# Fitting a minibinder to bacteriohemerythrin

The surface this binder covers is a stretch of helix and adjoining loop on bacteriohemerythrin, a bacterial protein that holds oxygen at a di-iron centre. The binder is a 67-residue miniprotein with three helices.

Target sequence: MFEMKPEYFTGIEQIDNEHKRLFEIANNLCELMKNDFISDKYDNICTAIQELKDYTRYHFSDEEAYMQSVRHKNIFSQKIEHDAFLRKIEELEISDIDENQKAVIFDMLNFLNDWLVHHILEKDKLIAEDK

Starting binder: MSREEAIRLVKEYLRYMREFAEDPIEDIAEEIEEIRKLLREDPGDEKIRIFLEYLEEAYRELKREAQ

Every structure and binding outcome here is a computed prediction, with no laboratory measurement behind it. Each step makes one or more swaps in the binder and is ranked against the parent sequence, meaning the best design so far.

## Binder helices 1 and 2

Q: The starting binder has no reliable placement on the target, so its contacts are unknown. Is it improved by L9I+E31I, in helices 1 and 2 respectively?

A: It appears not; predicted binding worsens. The variant has no reliable placement either, and this step cannot separate the two swaps.

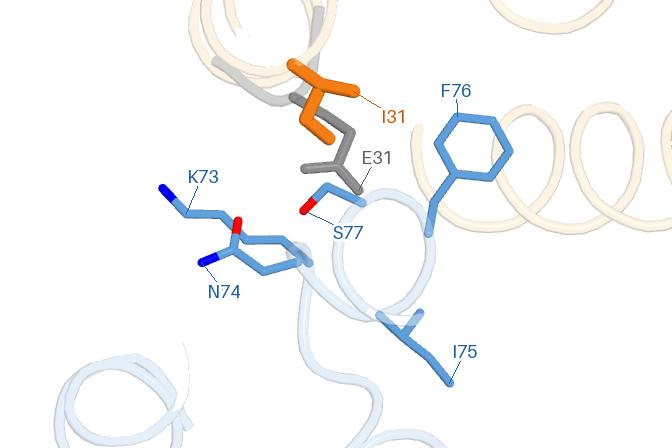
The E31I swap, with the old side chain gray, the new one orange, and target residues K73 to S77 blue. These views use one predicted model apiece and draw its polar contacts as dashes; the description keeps to bonds found in a majority of the models.

Q: What would you expect from I35Y+D45E, which puts an aromatic ring in helix 2 and lengthens an acidic side chain in the following loop?

A: It probably weakens binding. The binder's position stays uncertain, so contacts offer no explanation.

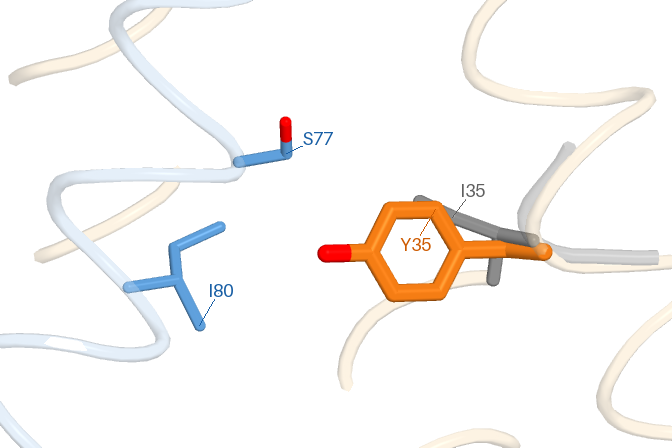
I35Y near target S77 and I80, with the old binder laid onto the new pose.

Q: Does E31I alone, trading an acid in helix 2 for a branched hydrocarbon, make this a weaker binder?

A: Yes, it is predicted to be weaker. This swap is therefore unfavorable even without L9I, although no dependable structure shows why.

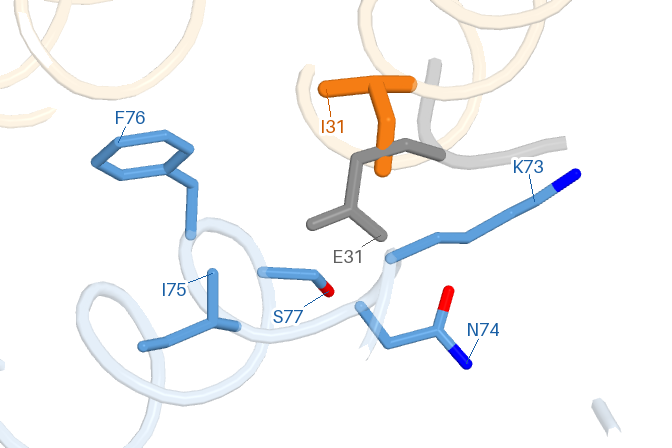
E31I beside target residues K73 to S77.

Q: What does L38K, which replaces a hydrophobic side chain in helix 2 with a positive one, do to affinity?

A: It lowers the computed affinity. Losing hydrophobic surface may matter, but neither version is placed well enough to tell.

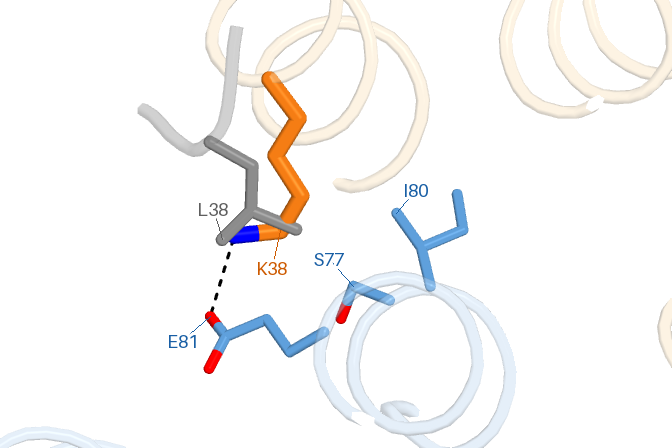
L38K with target S77, I80 and E81.

Q: Is V10W, a big increase in bulk on helix 1, likely to strengthen binding?

A: No, it is probably neutral. The binding arrangement remains unresolved, and the starting design is still the parent sequence.

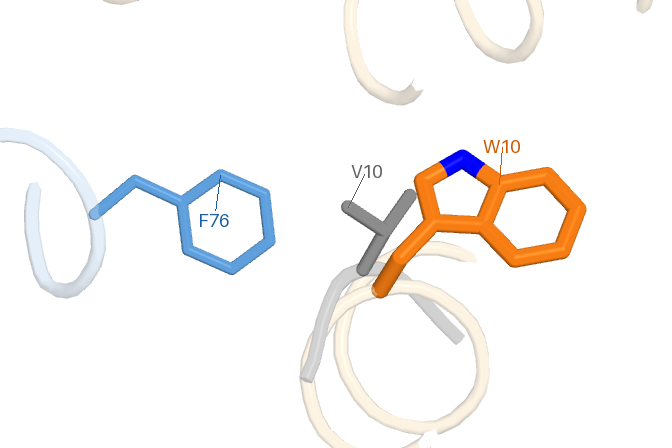
V10W near target F76, with the old binder laid onto the new pose.

Q: M17D exchanges a flexible, nonpolar side chain in helix 1 for a short acid. Does this variant show enhanced affinity over the parent sequence?

A: No, its predicted affinity is diminished. Aspartate is a poor helix former, which could contribute, but there are no trustworthy contacts to consult.

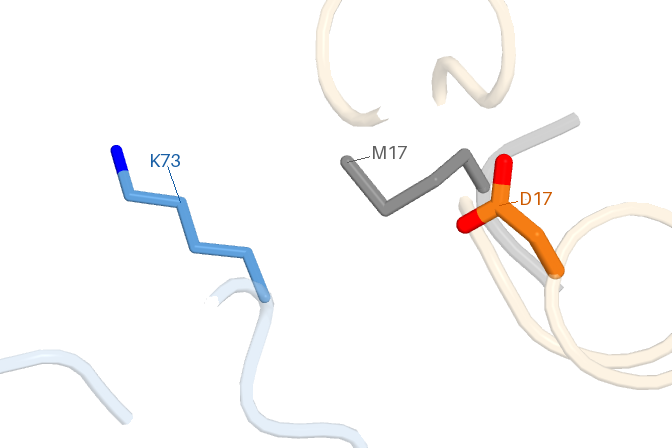
M17D with target K73.

Q: Is the binder improved by Y13N+F20E, which turns two aromatic residues of helix 1, their contacts unknown, into polar ones?

A: It appears so, and the predicted gain is large. The binder now takes up a well-defined position, with its N13 against target F76 and its E20 forming a salt bridge to target R71. Removing bulky rings may let the helix settle against the target, though neither swap can be credited alone. Both are carried forward.

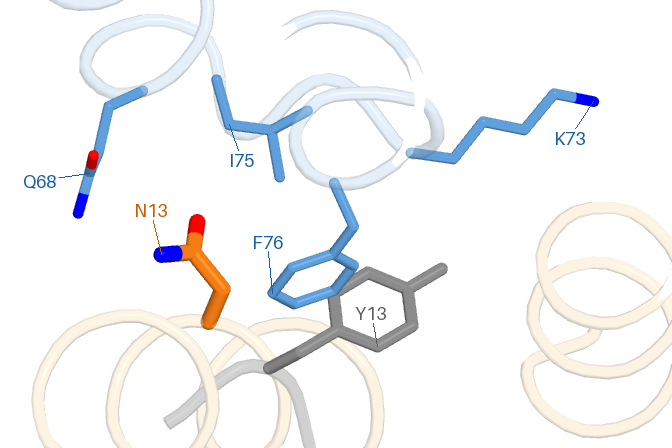
Y13N among target Q68, K73, I75 and F76.

## Around target R71 and Q68

Q: Binder E20 lies against target R71 and pairs with its charge. What would you expect E20N to do to binding, if anything?

A: It probably strengthens it. The shorter, neutral N20 keeps no consistent contact with the target in this model, so the contacts do not explain the gain. The salt bridge seems dispensable, perhaps because exposed charge pairs compete with water. N20 joins the parent sequence.

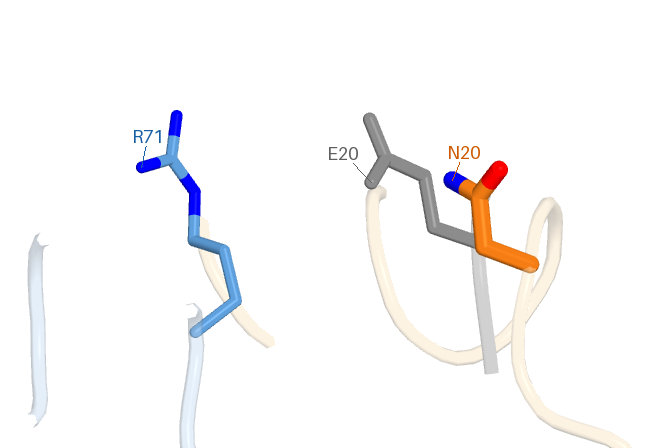
E20N beside target R71.

Q: Binder E12, on helix 1, only grazes target Q68. Does reversing its charge with E12R make a weaker binder?

A: Yes, a far weaker one by prediction. R12 also just brushes Q68, but binder L9 loses its contacts with target F76 and K79. One possibility is that a positive charge is unwelcome near target R71 and K79 and shifts the helix.

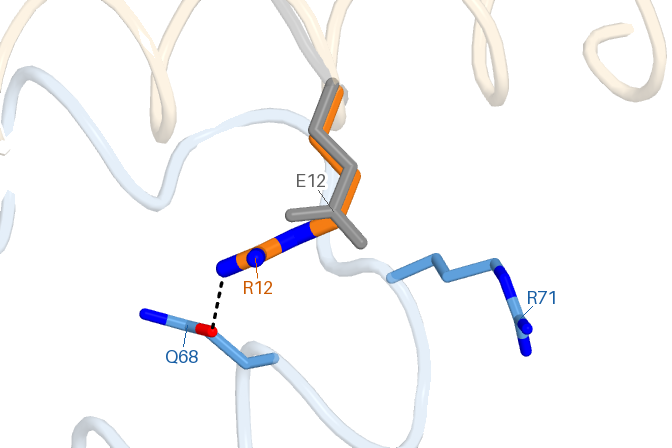
E12R with target Q68 and R71.

## Around target F76

Q: Binder E31, on helix 2, nestles against target N74, F76 and S77. It hydrogen-bonds to N74 and S77, and to the backbone of F76 and S77. What does E31D do to affinity?

A: It sharply lowers the predicted affinity, and the binder no longer has a dependable position. Aspartate keeps the charge but is one carbon shorter, so reach is the likely problem. Backbone NH groups near the start of a helix are good partners for a carboxylate, provided it arrives at a suitable distance and angle.

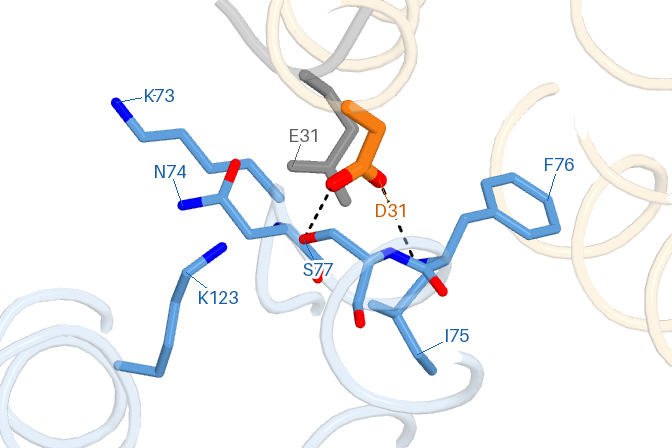
E31D with target residues K73 to S77 and K123.

Q: Binder L9 rests on target F76 and K79. Is L9G likely to strengthen binding?

A: No, it probably weakens it a great deal, and the binder's placement becomes uncertain. Glycine offers no side chain to cover the phenyl ring or the lysine's hydrocarbon stem, and it tends to loosen helices. Either effect could be responsible.

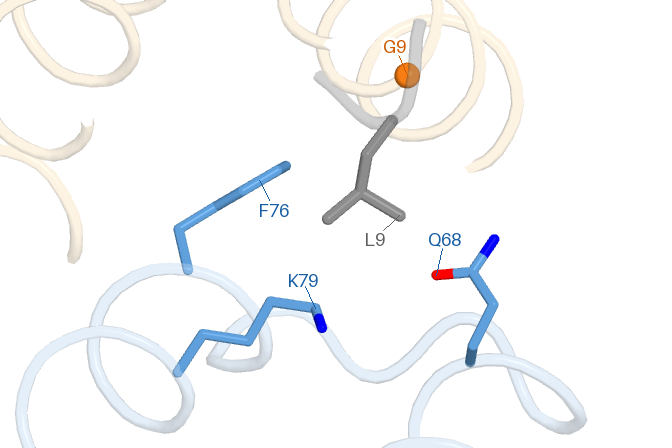
L9G near target Q68, F76 and K79, with the variant laid onto the earlier design's pose.

Q: Next along helix 1, binder V10 also touches target F76. Does the V10M variant show enhanced affinity over the parent sequence?

A: No, modelled affinity is greatly diminished. M10 still touches F76, so the contacts leave the loss unexplained. Size alone is a doubtful reason, since the larger tryptophan is neutral here, albeit in the poorly placed starting design.

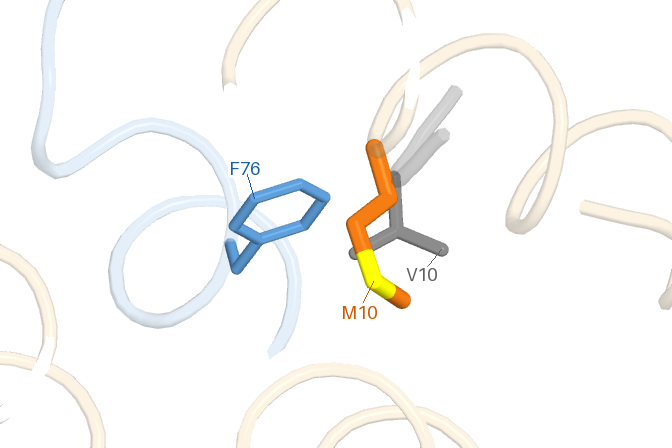
V10M next to target F76.

Q: On helix 1, binder L9 meets target F76 and K79, while binder Y16 leans on target R71. Is the binder improved by L9V+Y16R?

A: It appears not; predicted binding is much worse, and the complex loses its clear arrangement. Valine may be too short to fill leucine's place, and arginine may repel target R71. The two effects cannot be told apart here.

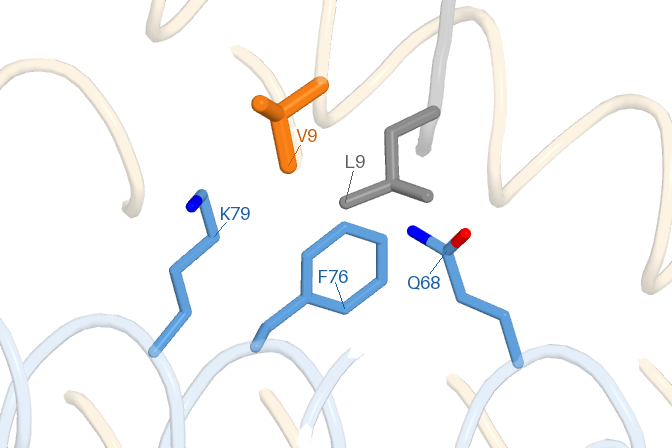
L9V with target Q68, F76 and K79.

## Along the target helix, from I75 to D83

Q: Binder E34, on helix 2, sits close to another negative charge, target E81. What would you expect E34W to do to the strength of binding?

A: Probably nothing. W34 removes the like-charge pairing and lies against target S77 and K123, while binder M1 loses touch with target K79. The gains and losses may cancel, and the parent sequence keeps E34.

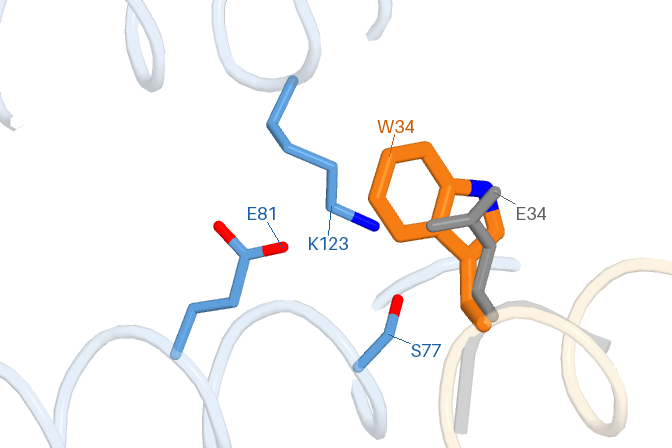
E34W among target S77, E81 and K123.

Q: Binder L9 still contacts target F76 and K79. Does L9F make this a weaker binder?

A: Not weaker; it is predicted to be stronger, in fact. F9 keeps K79 and meets target I75 in place of F76. Binder N13 also reaches I75, and binder M1 gains packing and a backbone hydrogen bond with target D83. Meanwhile, binder D27 loses its salt bridge to target K73, and binder K47 its packing with D83.

The broad ring plausibly fits the nonpolar surface of I75 and the K79 stem better than leucine does. F9 enters the parent sequence.

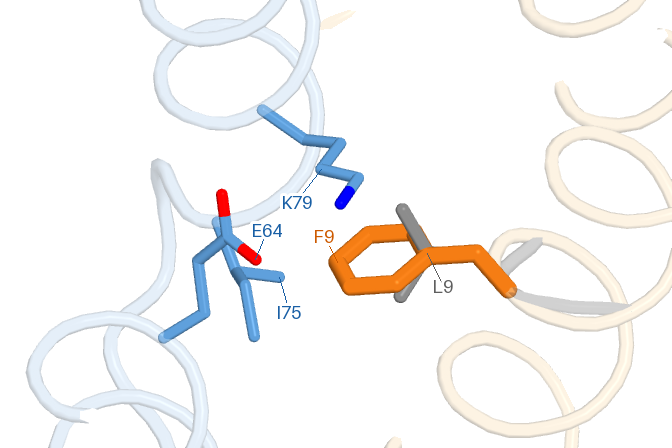
L9F near target E64, I75 and K79, with the old binder laid onto the new pose.

Q: Binder F9 touches target I75 and K79, and binder L38 covers target S77, I80 and E81. What does F9W+L38Y do to affinity?

A: It lowers the computed affinity. Both new rings keep those partners, W9 adds target F76, and Y38 hydrogen-bonds to E81. Binder E34 also gains contact with target S77 and a salt bridge to target K123.

However, binder M1 loses its hydrogen bond to target D83, and binder N13 leaves I75. The larger rings may nudge the binder into a poorer fit despite the added contacts, though neither can be singled out. The parent sequence stands.

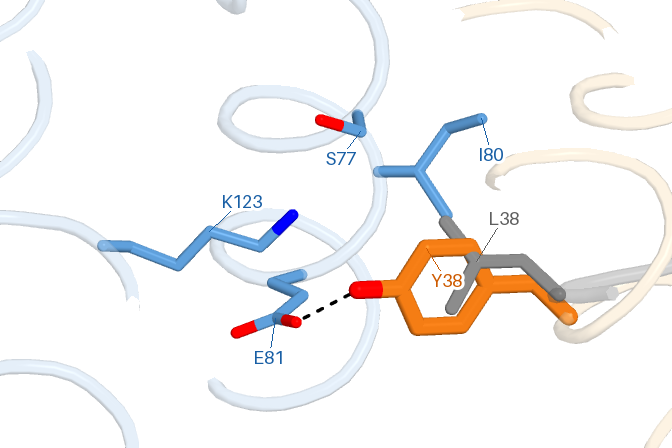
L38Y with target S77, I80, E81 and K123.

Q: Binder E31 touches target K73 and hydrogen-bonds with N74, S77 and the backbone of F76 and S77. Binder L38 lies over target S77, I80 and E81. Is E31I+L38E likely to strengthen binding?

A: No, it probably weakens it severely. I31 touches target K73 and F76 but makes none of those hydrogen bonds. E38 keeps leucine's neighbours and pairs with target K123, yet brings its negative charge close to target E81.

Elsewhere, binder F9 gains target F76, binder E34 pairs with K123, and binder D27 trades packing for a salt bridge with K73. Binder N13 and L14 lose target I75 and F76, respectively. The missing hydrogen bonds are a likely cause, in keeping with the other swaps at position 31, but L38E may share the blame.

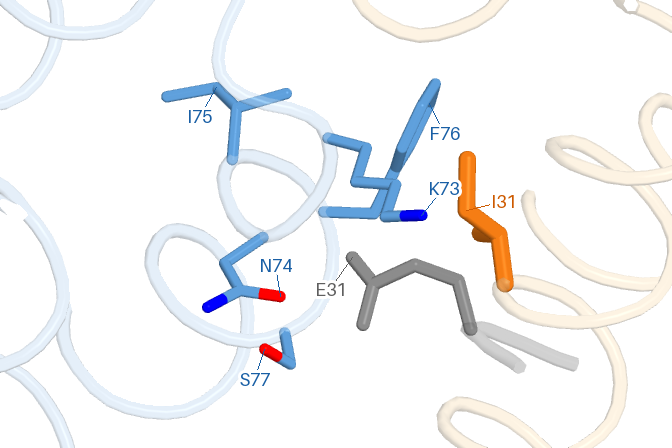
E31I alongside target residues K73 to S77.

## The interface as a whole

The best design in the series carries L9F+Y13N+F20N relative to the start. It is predicted to bind far better, with a confidently modelled interface.

Final binder: MSREEAIRFVKENLRYMRENAEDPIEDIAEEIEEIRKLLREDPGDEKIRIFLEYLEEAYRELKREAQ

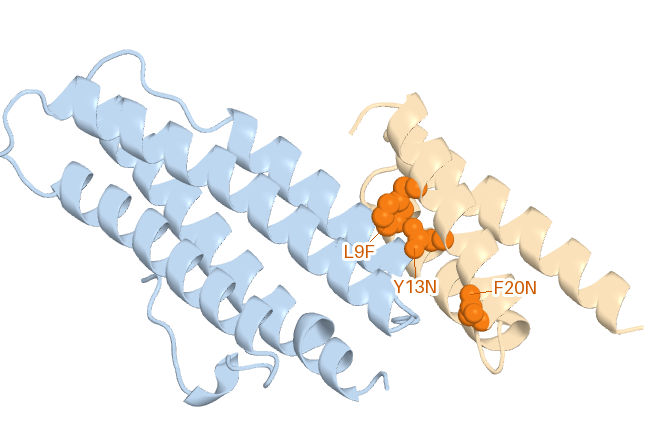
The whole final complex, with the target pale blue, the binder pale orange, and side chains that differ from the start as orange spheres.

The predictions favor a hydrophobic face around target F76 and I80. Binder V10, L14, M17, F51 and L55 surround F76, while binder I35, L38, I48 and F51 cover I80. Beside this face, they favor glutamate at binder position 31, long enough to hydrogen-bond with target N74, S77 and the nearby backbone.

On binder helix 1, the preferred side chains are phenylalanine at 9, against target I75 and K79, and small polar ones at 13 and 20. In the final model, N13 hydrogen-bonds to target Q68 and N20 touches target R71, although the swap at 13 is never tested alone. Salt bridges line the rim, their individual worth also untested: binder E30 with target K73, binder D42 and D45 with target R87, and binder K47 with target D83.

The predictions argue against shortening binder E31 or making it nonpolar, and against glycine at 9, methionine at 10, arginine at 12 or aspartate at 17. They also favor keeping leucine at 38, since every variant with a charge or a ring there ranks lower, though only L38K is tried by itself.